# A minibinder on the helical face of a STAS domain

The binder covers a surface of helices and adjoining loops, where nonpolar side chains lie among polar and charged ones. The target is a sulfate transporter/antisigma-factor antagonist STAS protein from Planctomycetaceae, and the binder is a helical chain of 90 residues. All structures and binding outcomes here are predicted, and none is measured.

Target sequence: MIQTSYETEVEADTIVVGFREISRFYCDGLGQELQAELEREEFARCKHILVDCEQLHYANSQFVEVLLRLSRLCEEKEGRFALCCLQDFLQQVFQVTRLESRWPVYASRDAALTELNGS

Starting binder: GEEEEEEEEEEKQEVLVRKMLENGAEFLPMFKRALLLVSDEEALEAIKEMIRLVKRFAKDSQKEPAKRIIKELRKLYKRFRARAEARRRQ

Predicted complex (target, then binder):
């Protein structure tokens, strides 16, 4: 079983999700596992989710499915979903596909948190 | 300035094309999945832009994979155009 890893932490009303070594991410169910983690009591009061992509150098269609699932969790809580720190490859993918029109993308984690928690 | 920013963007676009040509089997499904999350107009423009980028940045040594990817992107364009037309009739 290939074990994928992500980190979660809370910054005010925002859950920050960072992925490690996602380049080996072929296991079914990461989105389901992450959703279950974010539904735990310690995250109950957080409305917003920020995906921090600083360490993310590879992505596949499962990554897009994870993003959609997290965005739906935010919609259920009437919160906001955003990404930050896209590396060059993913930045270009988002620009070409127009995904940045669907989900805000920030250049830095601090800029994202200021916007998400400032309302 | 502006010339420096333009060179940085072109370098990033070249990297995108290189990765798509080297790993098309992994990245084309991701590209298609992302297109399903945006508007029909945005999807059609994205496919055209991707074709343009492949034509502009593919190296001579990558001619054959570039032809294959462009063929797949044209098929994708036809599918999305047909989808957009059907939805306009609803």
């Amino acid at each position: 079983m290939i074990q994928t890893s992500y980190e979660t932490e809370v910054e005010a009303d925002t859950i920050v999700v960072g992925f490690r070594e996602i380049s080996r991410f072929y296991c079914d169910g990461l989105g389901q596992e992450l959703q279950a983690e974010l539904e735990r009591e310690e995250f109950a009061r957080c409305k917003h989710i920020l995906v921090d992509c600083e360490q993310l150098h590879y992505a596949n269609s499962q990554f897009v499915e994870v993003l959609l699932r997290l965005s739906r969790l935010c919609e259920e809580k009437e919160g906001r979903f955003a990404l930050c720190c896209l590396q060059d490859f993913l930045q270009q993918v988002f620009q070409v596909t127009r995904l940045e029109s669907r989900w805000p993308v920030y250049a830095s984690r601090d800029a994202a948190l200021t916007e998400l928690n400032g309302s | 300035g502006e010339e420096e920013e333009e060179e940085e963007e072109e370098e990033k676009q070249e990297v995108l094309v290189r990765k798509m040509l080297e790993n098309g089997a992994e990245f084309l499904p991701m590209f298609k999945r992302a297109l399903l999350l945006v508007s029909d107009e945005e999807a059609l423009e994205a496919i055209k832009e991707m074709i343009r980028l492949v034509k502009r940045f593919a190296k001579d040594s990558q001619k054959e994979p570039a032809k294959r990817i462009i063929k797949e992107l044209r098929k994708l364009y036809k599918r999305f155009r047909a989808r957009a037309e059907a939805r306009r009739r609803q």

Each trial makes its replacements in the binder and is compared with the best design so far, initially the starting one.

## Contacts around target Phe89 and Arg98

Trial 1, Lys19Phe+Ala46Val, makes predicted binding much weaker. The new ring keeps target Phe89 and adds Gln92, while Val46 rests on target Arg98 instead of Thr97. Nearby, binder Glu9 loses its hydrogen bond to target Gln92, and binder Lys12 its salt bridge to target Asp88. The extra bulk may disturb how the first helix sits.

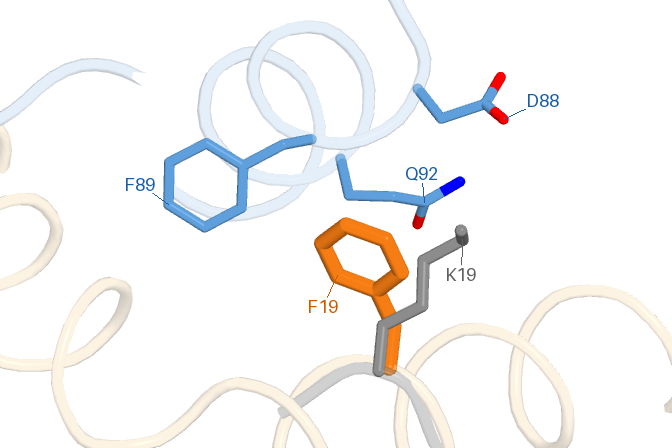
Lys19Phe near target Asp88, Phe89 and Gln92, with the old binder laid onto the new pose, the old side chain gray, the new orange and the target blue. Only one of the repeated predictions is pictured each time, with dashes for its possible hydrogen bonds; the discussion ignores those that don't recur across predictions.

With Val38Phe+Glu45Gly in trial 2, predicted binding is much weaker. Phe38 meets target Arg98 and Leu99 just as valine did, and Gly45 gives up a marginal touch on Arg98. The bonds from binder Glu9 and Lys12 disappear again. A bulky ring in the loop or a flexible glycine in the third helix could be responsible.

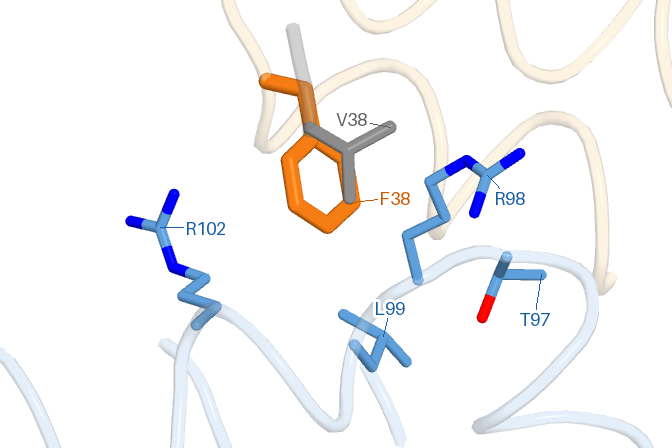
Val38Phe beside target Thr97, Arg98, Leu99 and Arg102.

## The binder's second helix and its neighbors

Trial 3 tests Lys19Val+Glu26Trp+Arg33His, and predicted binding is weaker. Val19 adds target Tyr58, and Trp26 spreads across target Tyr58, Ala59, Asn60 and Phe89. However, the glutamate's hydrogen bonds to target Tyr26 and Tyr58 are gone, as is the arginine's salt bridge to target Glu65. Broader packing apparently fails to compensate.

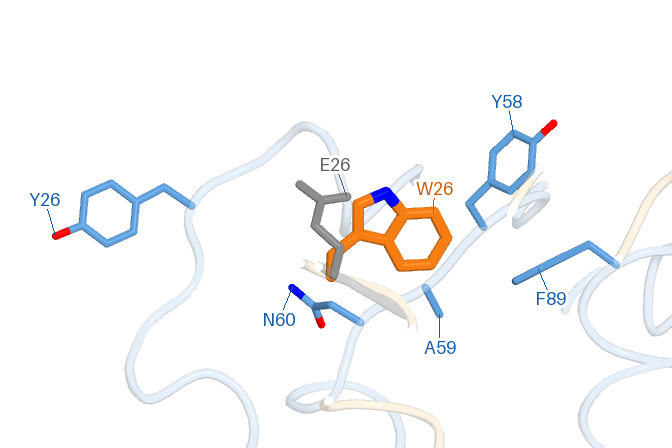
Glu26Trp with target Tyr26, Tyr58, Ala59, Asn60 and Phe89.

Gln13Glu+Leu37Ile+Ala46Asn, trial 4, gives much weaker predicted binding. Ile37 retains leucine's contacts with target Leu68, Leu99 and Trp103, but Glu13 no longer brushes target Gln92, and Asn46 only grazes target Thr97 and Arg98. Binder Glu9 and Lys12 lose their bonds too. A polar amide may fit poorly where alanine sat.

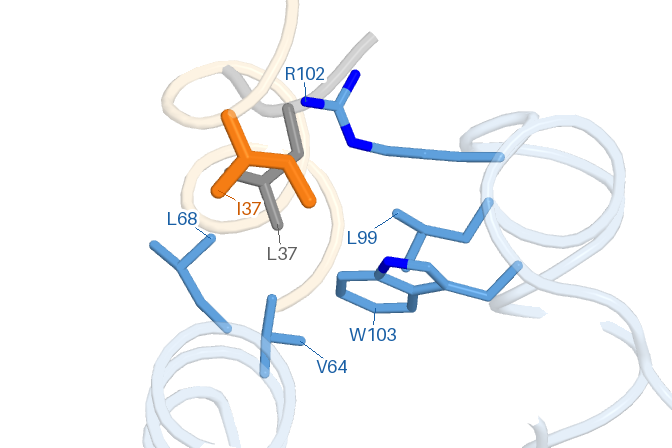
Leu37Ile among target Val64, Leu68, Leu99, Arg102 and Trp103.

In trial 5, Met30Gln+Arg33Asp weakens predicted binding. Methionine lay across target Ala59, Asn60, Ser61, Phe89 and Val93; glutamine hydrogen-bonds to the Ala59 backbone and packs only against Tyr58 and Phe89. Asp33 leaves target Val64 and Glu65 for Asn60, and the pose shifts. Lost nonpolar packing and charge repulsion from Glu65 are both plausible causes.

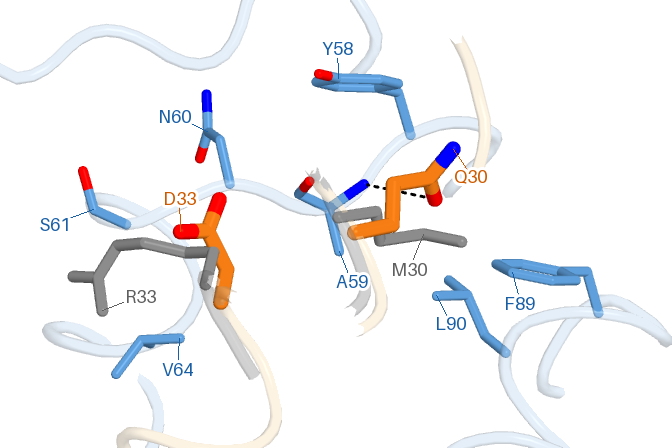
Met30Gln+Arg33Asp near target Ala59, Asn60, Ser61, Val64 and Phe89, with the old binder laid onto the new pose.

Trial 6, Glu9Asp+Lys19Ser+Arg33Leu, leaves predicted binding about the same. The shorter Asp9 drops the hydrogen bond to target Gln92, while Ser19 still meets target Phe89. Leu33 trades the salt bridge for packing against target Ser61 and Val64. Gains and losses may cancel, and the starting design stays.

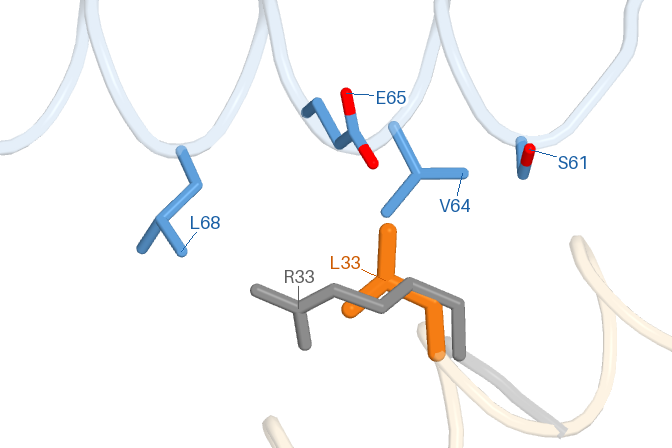
Arg33Leu facing target Ser61, Val64, Glu65 and Leu68.

For Glu5Thr+Arg33Leu in trial 7, predicted binding is stronger. Position 5 has no steady target contact before or after. Leu33 lies against target Ser61, Val64 and Glu65, suggesting that nonpolar packing can stand in for the salt bridge, although its effect is not isolated. Both replacements carry forward into the new best design so far.

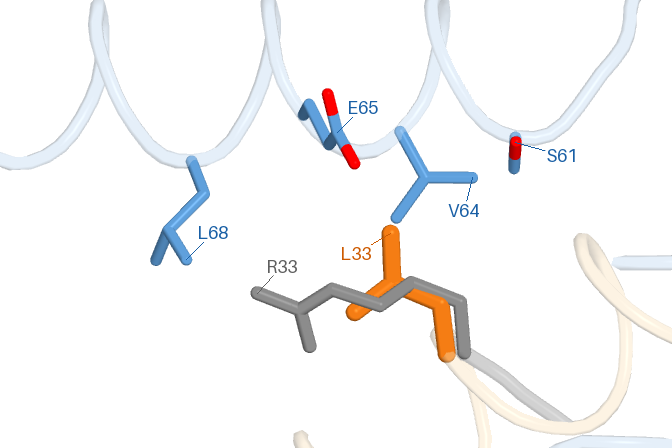
Arg33Leu against target Ser61, Val64, Glu65 and Leu68.

## Along the target helix from Asp88 to Thr97

Trial 8 introduces Leu35His+Ala46Val, and predicted binding is much weaker. Leu35 had rested on target Thr97, and Ala46 on target Val96. The variant cannot be placed reliably, so its contacts are unknown. A more polar ring or a branched side chain may sit badly against this helix.

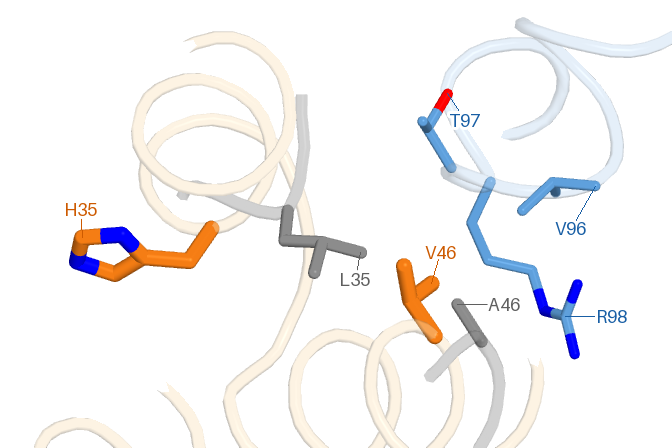
Leu35His+Ala46Val near target Val96, Thr97 and Arg98.

Leu16Gln+Ala34Ile in trial 9 produces no clear change in predicted binding. Gln16 leaves target Phe89 but meets Asp88 and hydrogen-bonds to Gln92. Ile34 keeps target Thr97 and Leu99 and adds Val64. Together the replacements seem tolerated, but neither is kept.

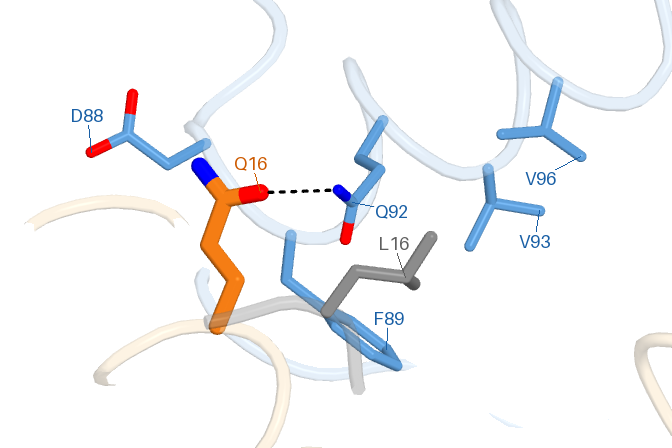
Leu16Gln beside target Asp88, Phe89, Gln92, Val93 and Val96.

## The rim near target Arg24, Tyr58 and Arg98

After Lys19Tyr+Glu26Asp+Val38Ile in trial 10, predicted binding is weaker. Tyr19 meets target Phe89, as lysine did. In the best design so far, Glu26 forms a salt bridge with target Arg24 and packs against Tyr58; aspartate does neither, perhaps for lack of reach. Ile38 also loosens the contact with target Arg98 and Leu99.

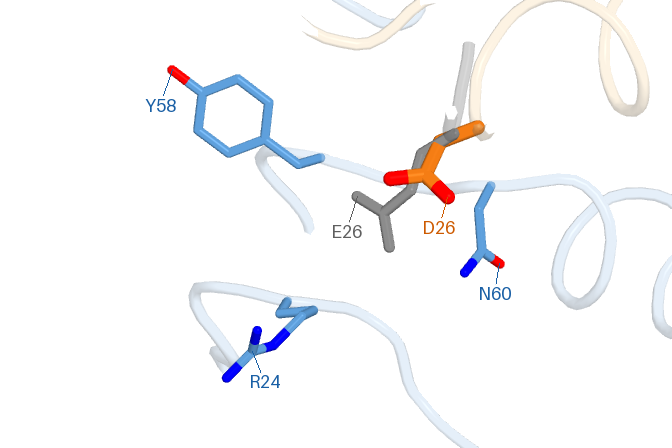
Glu26Asp near target Arg24, Tyr58 and Asn60.

Trial 11, Lys19Thr+Ala25Glu+Glu49Asp, makes predicted binding stronger. Thr19 keeps target Phe89, and position 25 remains without a steady partner. Asp49 forms a salt bridge with target Arg98, whereas the glutamate had no stable contact. That charge pair is a plausible contributor, though not a proven one. All three replacements join the best design so far.

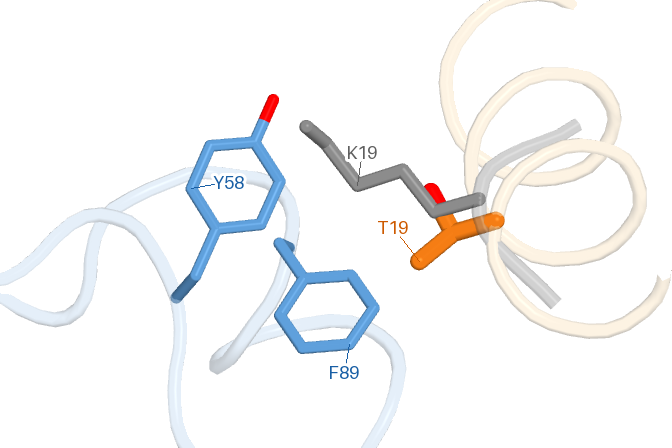
Lys19Thr beside target Tyr58 and Phe89.

Thr5Glu+Glu26Asp+Asp49Glu in trial 12 yields weaker predicted binding. Position 5 still has no steady target contact. Asp26 hydrogen-bonds to target Tyr26 and packs against Tyr58 but loses the bridge to Arg24. Glu49 loses the bridge to target Arg98 and merely skims Val96. Side-chain length seems to matter for these charge pairs, though their effects cannot be separated.

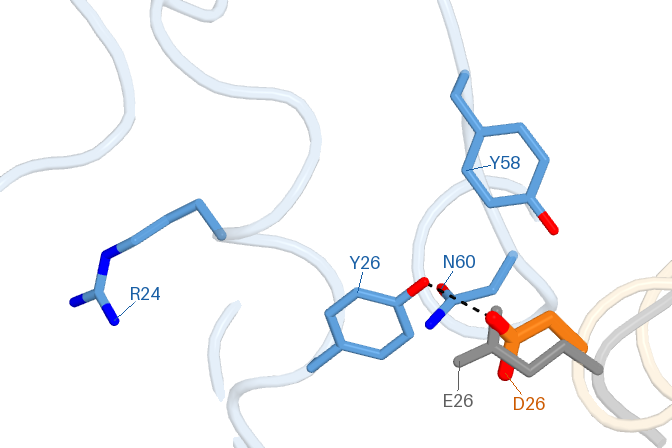
Glu26Asp with target Arg24, Tyr26, Tyr58 and Asn60.

## The middle of the interface and the binder's third helix

Trial 13 combines Gln13Gly+Leu33Met+Leu37Phe, and predicted binding becomes much weaker. Met33 retains only target Val64. Phe37 keeps target Leu68 and the backbone hydrogen bond to Arg102, but loses Leu99 and Trp103, suggesting that the ring fits this patch poorly. Gly13 gives up a faint contact with target Gln92, and the bonds from binder Glu9 and Lys12 vanish.

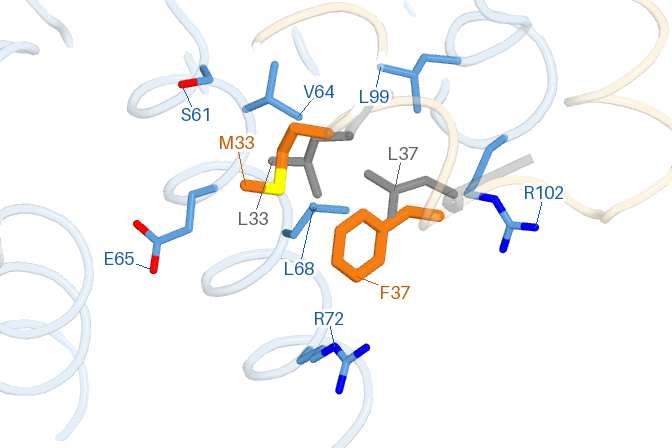
Leu33Met+Leu37Phe near target Val64, Glu65, Leu68, Leu99 and Arg102.

With Phe27Tyr+Met30His+Ala46His, trial 14 shows much weaker predicted binding. Phe27 had packed against target Phe89, Met30 against a patch including target Val64, Phe89 and Val93, and Ala46 against target Thr97. No dependable pose emerges. Each replacement adds polarity to a packed position, which may be the difficulty.

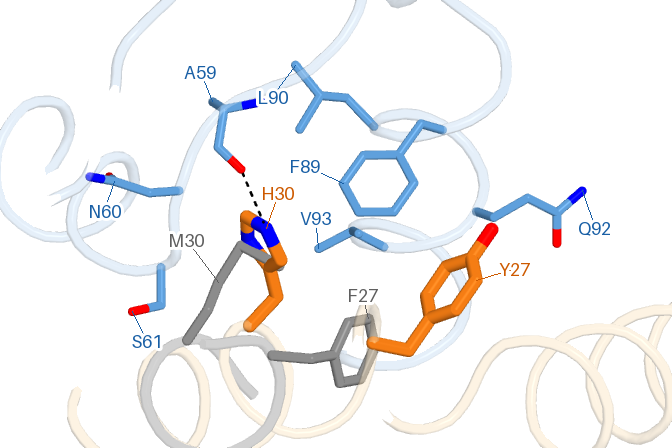
Phe27Tyr+Met30His around target Ala59, Asn60, Ser61, Phe89 and Val93.

In trial 15, Glu9Arg+Thr19Ile+Glu42Asp leaves predicted binding essentially level. Arg9 drops the hydrogen bond to target Gln92, and Ile19 adds target Tyr58 to Phe89. Asp42 preserves the glutamate's packing against target Arg98 and its hydrogen bond to Ser101. These outer positions appear forgiving, but the replacements are not retained.

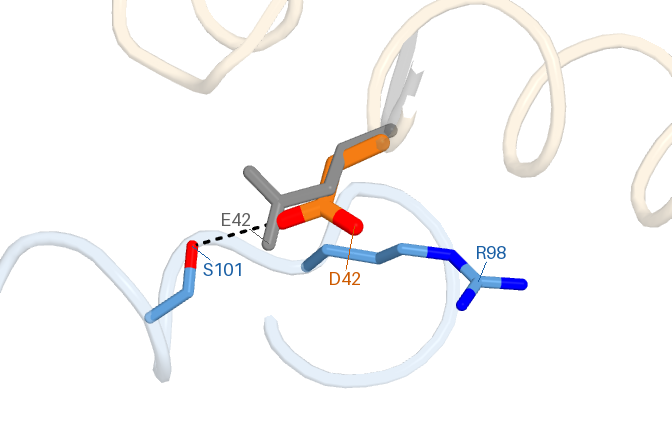
Glu42Asp beside target Arg98 and Ser101.

Trial 16, Met30Arg+Ala46Gly+Leu53Phe, has much weaker predicted binding. The model finds no trustworthy placement, so any explanation is tentative. Arginine brings a charge to methionine's largely nonpolar site, and glycine removes the methyl group that met target Thr97. Phenylalanine enlarges a residue that only grazed target Val96.

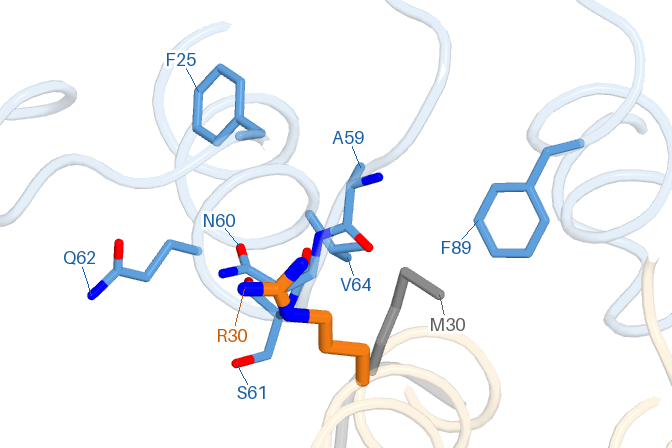
Met30Arg near target Ala59, Asn60, Ser61, Val64 and Phe89, with the variant laid onto the earlier design's pose.

Under Leu36His+Glu42Leu in trial 17, predicted binding stays about the same. Position 36 has no steady target contact in either form. Leu42 still packs against target Arg98 but cannot hydrogen-bond to Ser101, and binder Met50 gains contact with target Val96. Neither replacement is adopted.

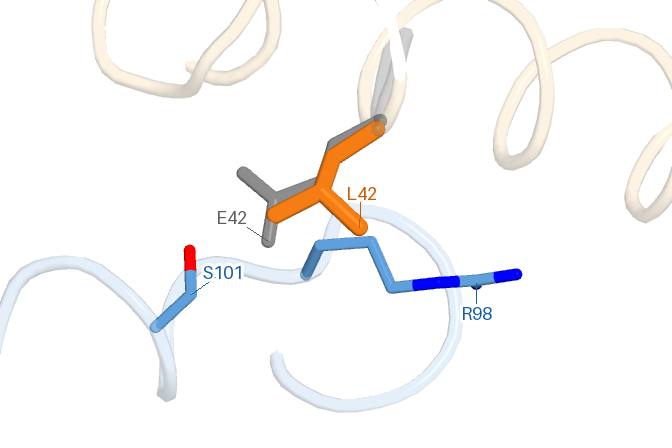
Glu42Leu next to target Arg98 and Ser101.

Trial 18 pairs Glu6Gln+Glu42Leu, and predicted binding is effectively unchanged. Position 6 makes no stable target contact before or after. Leu42 again keeps target Arg98 without the bond to Ser101, so that bond appears dispensable. The best design so far stays in place.

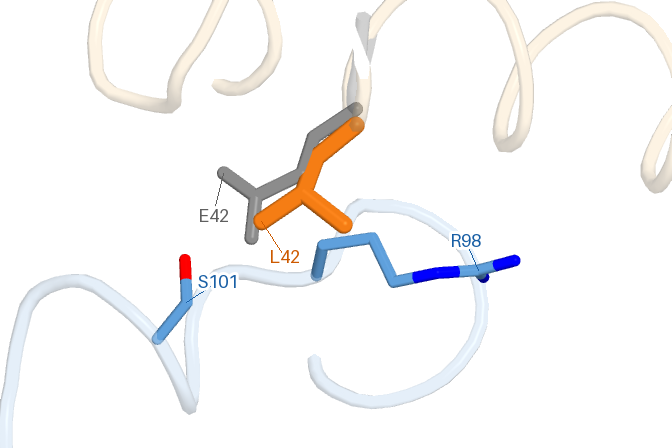
Glu42Leu with target Arg98 and Ser101.

## The whole interface

The overall best design comes from trial 11 and carries Glu5Thr+Lys19Thr+Ala25Glu+Arg33Leu+Glu49Asp. Its predicted binding is stronger than the starting design's, and its interface is modelled with confidence.

Final binder: GEEETEEEEEEKQEVLVRTMLENGEEFLPMFKLALLLVSDEEALEAIKDMIRLVKRFAKDSQKEPAKRIIKELRKLYKRFRARAEARRRQ

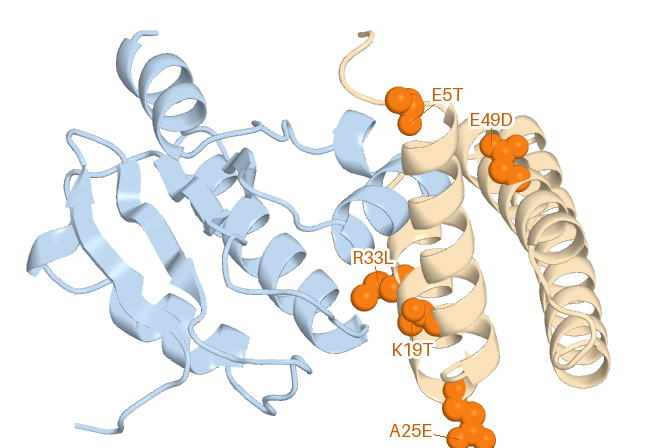
The whole final complex, with the target pale blue, the binder pale orange and side chains that differ from the start as orange spheres.

The predictions favor a nonpolar center on the binder's second helix. Met30 spans target Val64, Phe89 and Val93, with binder Phe27 alongside. Leu33 covers target Ser61, Val64 and Glu65, and Leu37 fits against target Leu68, Leu99 and Trp103. Beyond that helix, the favored design keeps a compact Val38 by target Arg98 and Leu99, and a small Ala46 against target Thr97.

At the rim, the predictions favor well-placed charges: binder Lys12 with target Asp88, binder Glu26 with target Arg24, and binder Asp49 with target Arg98. Threonine suffices at binder position 19, while positions 9 and 42 accept varied side chains.

The predictions argue against polar or charged residues at binder position 30, aromatic rings at 19, 37 or 38, and replacing Glu26 or Ala46. Because replacements always came in groups, these preferences are inferred from patterns across trials and are not isolated effects.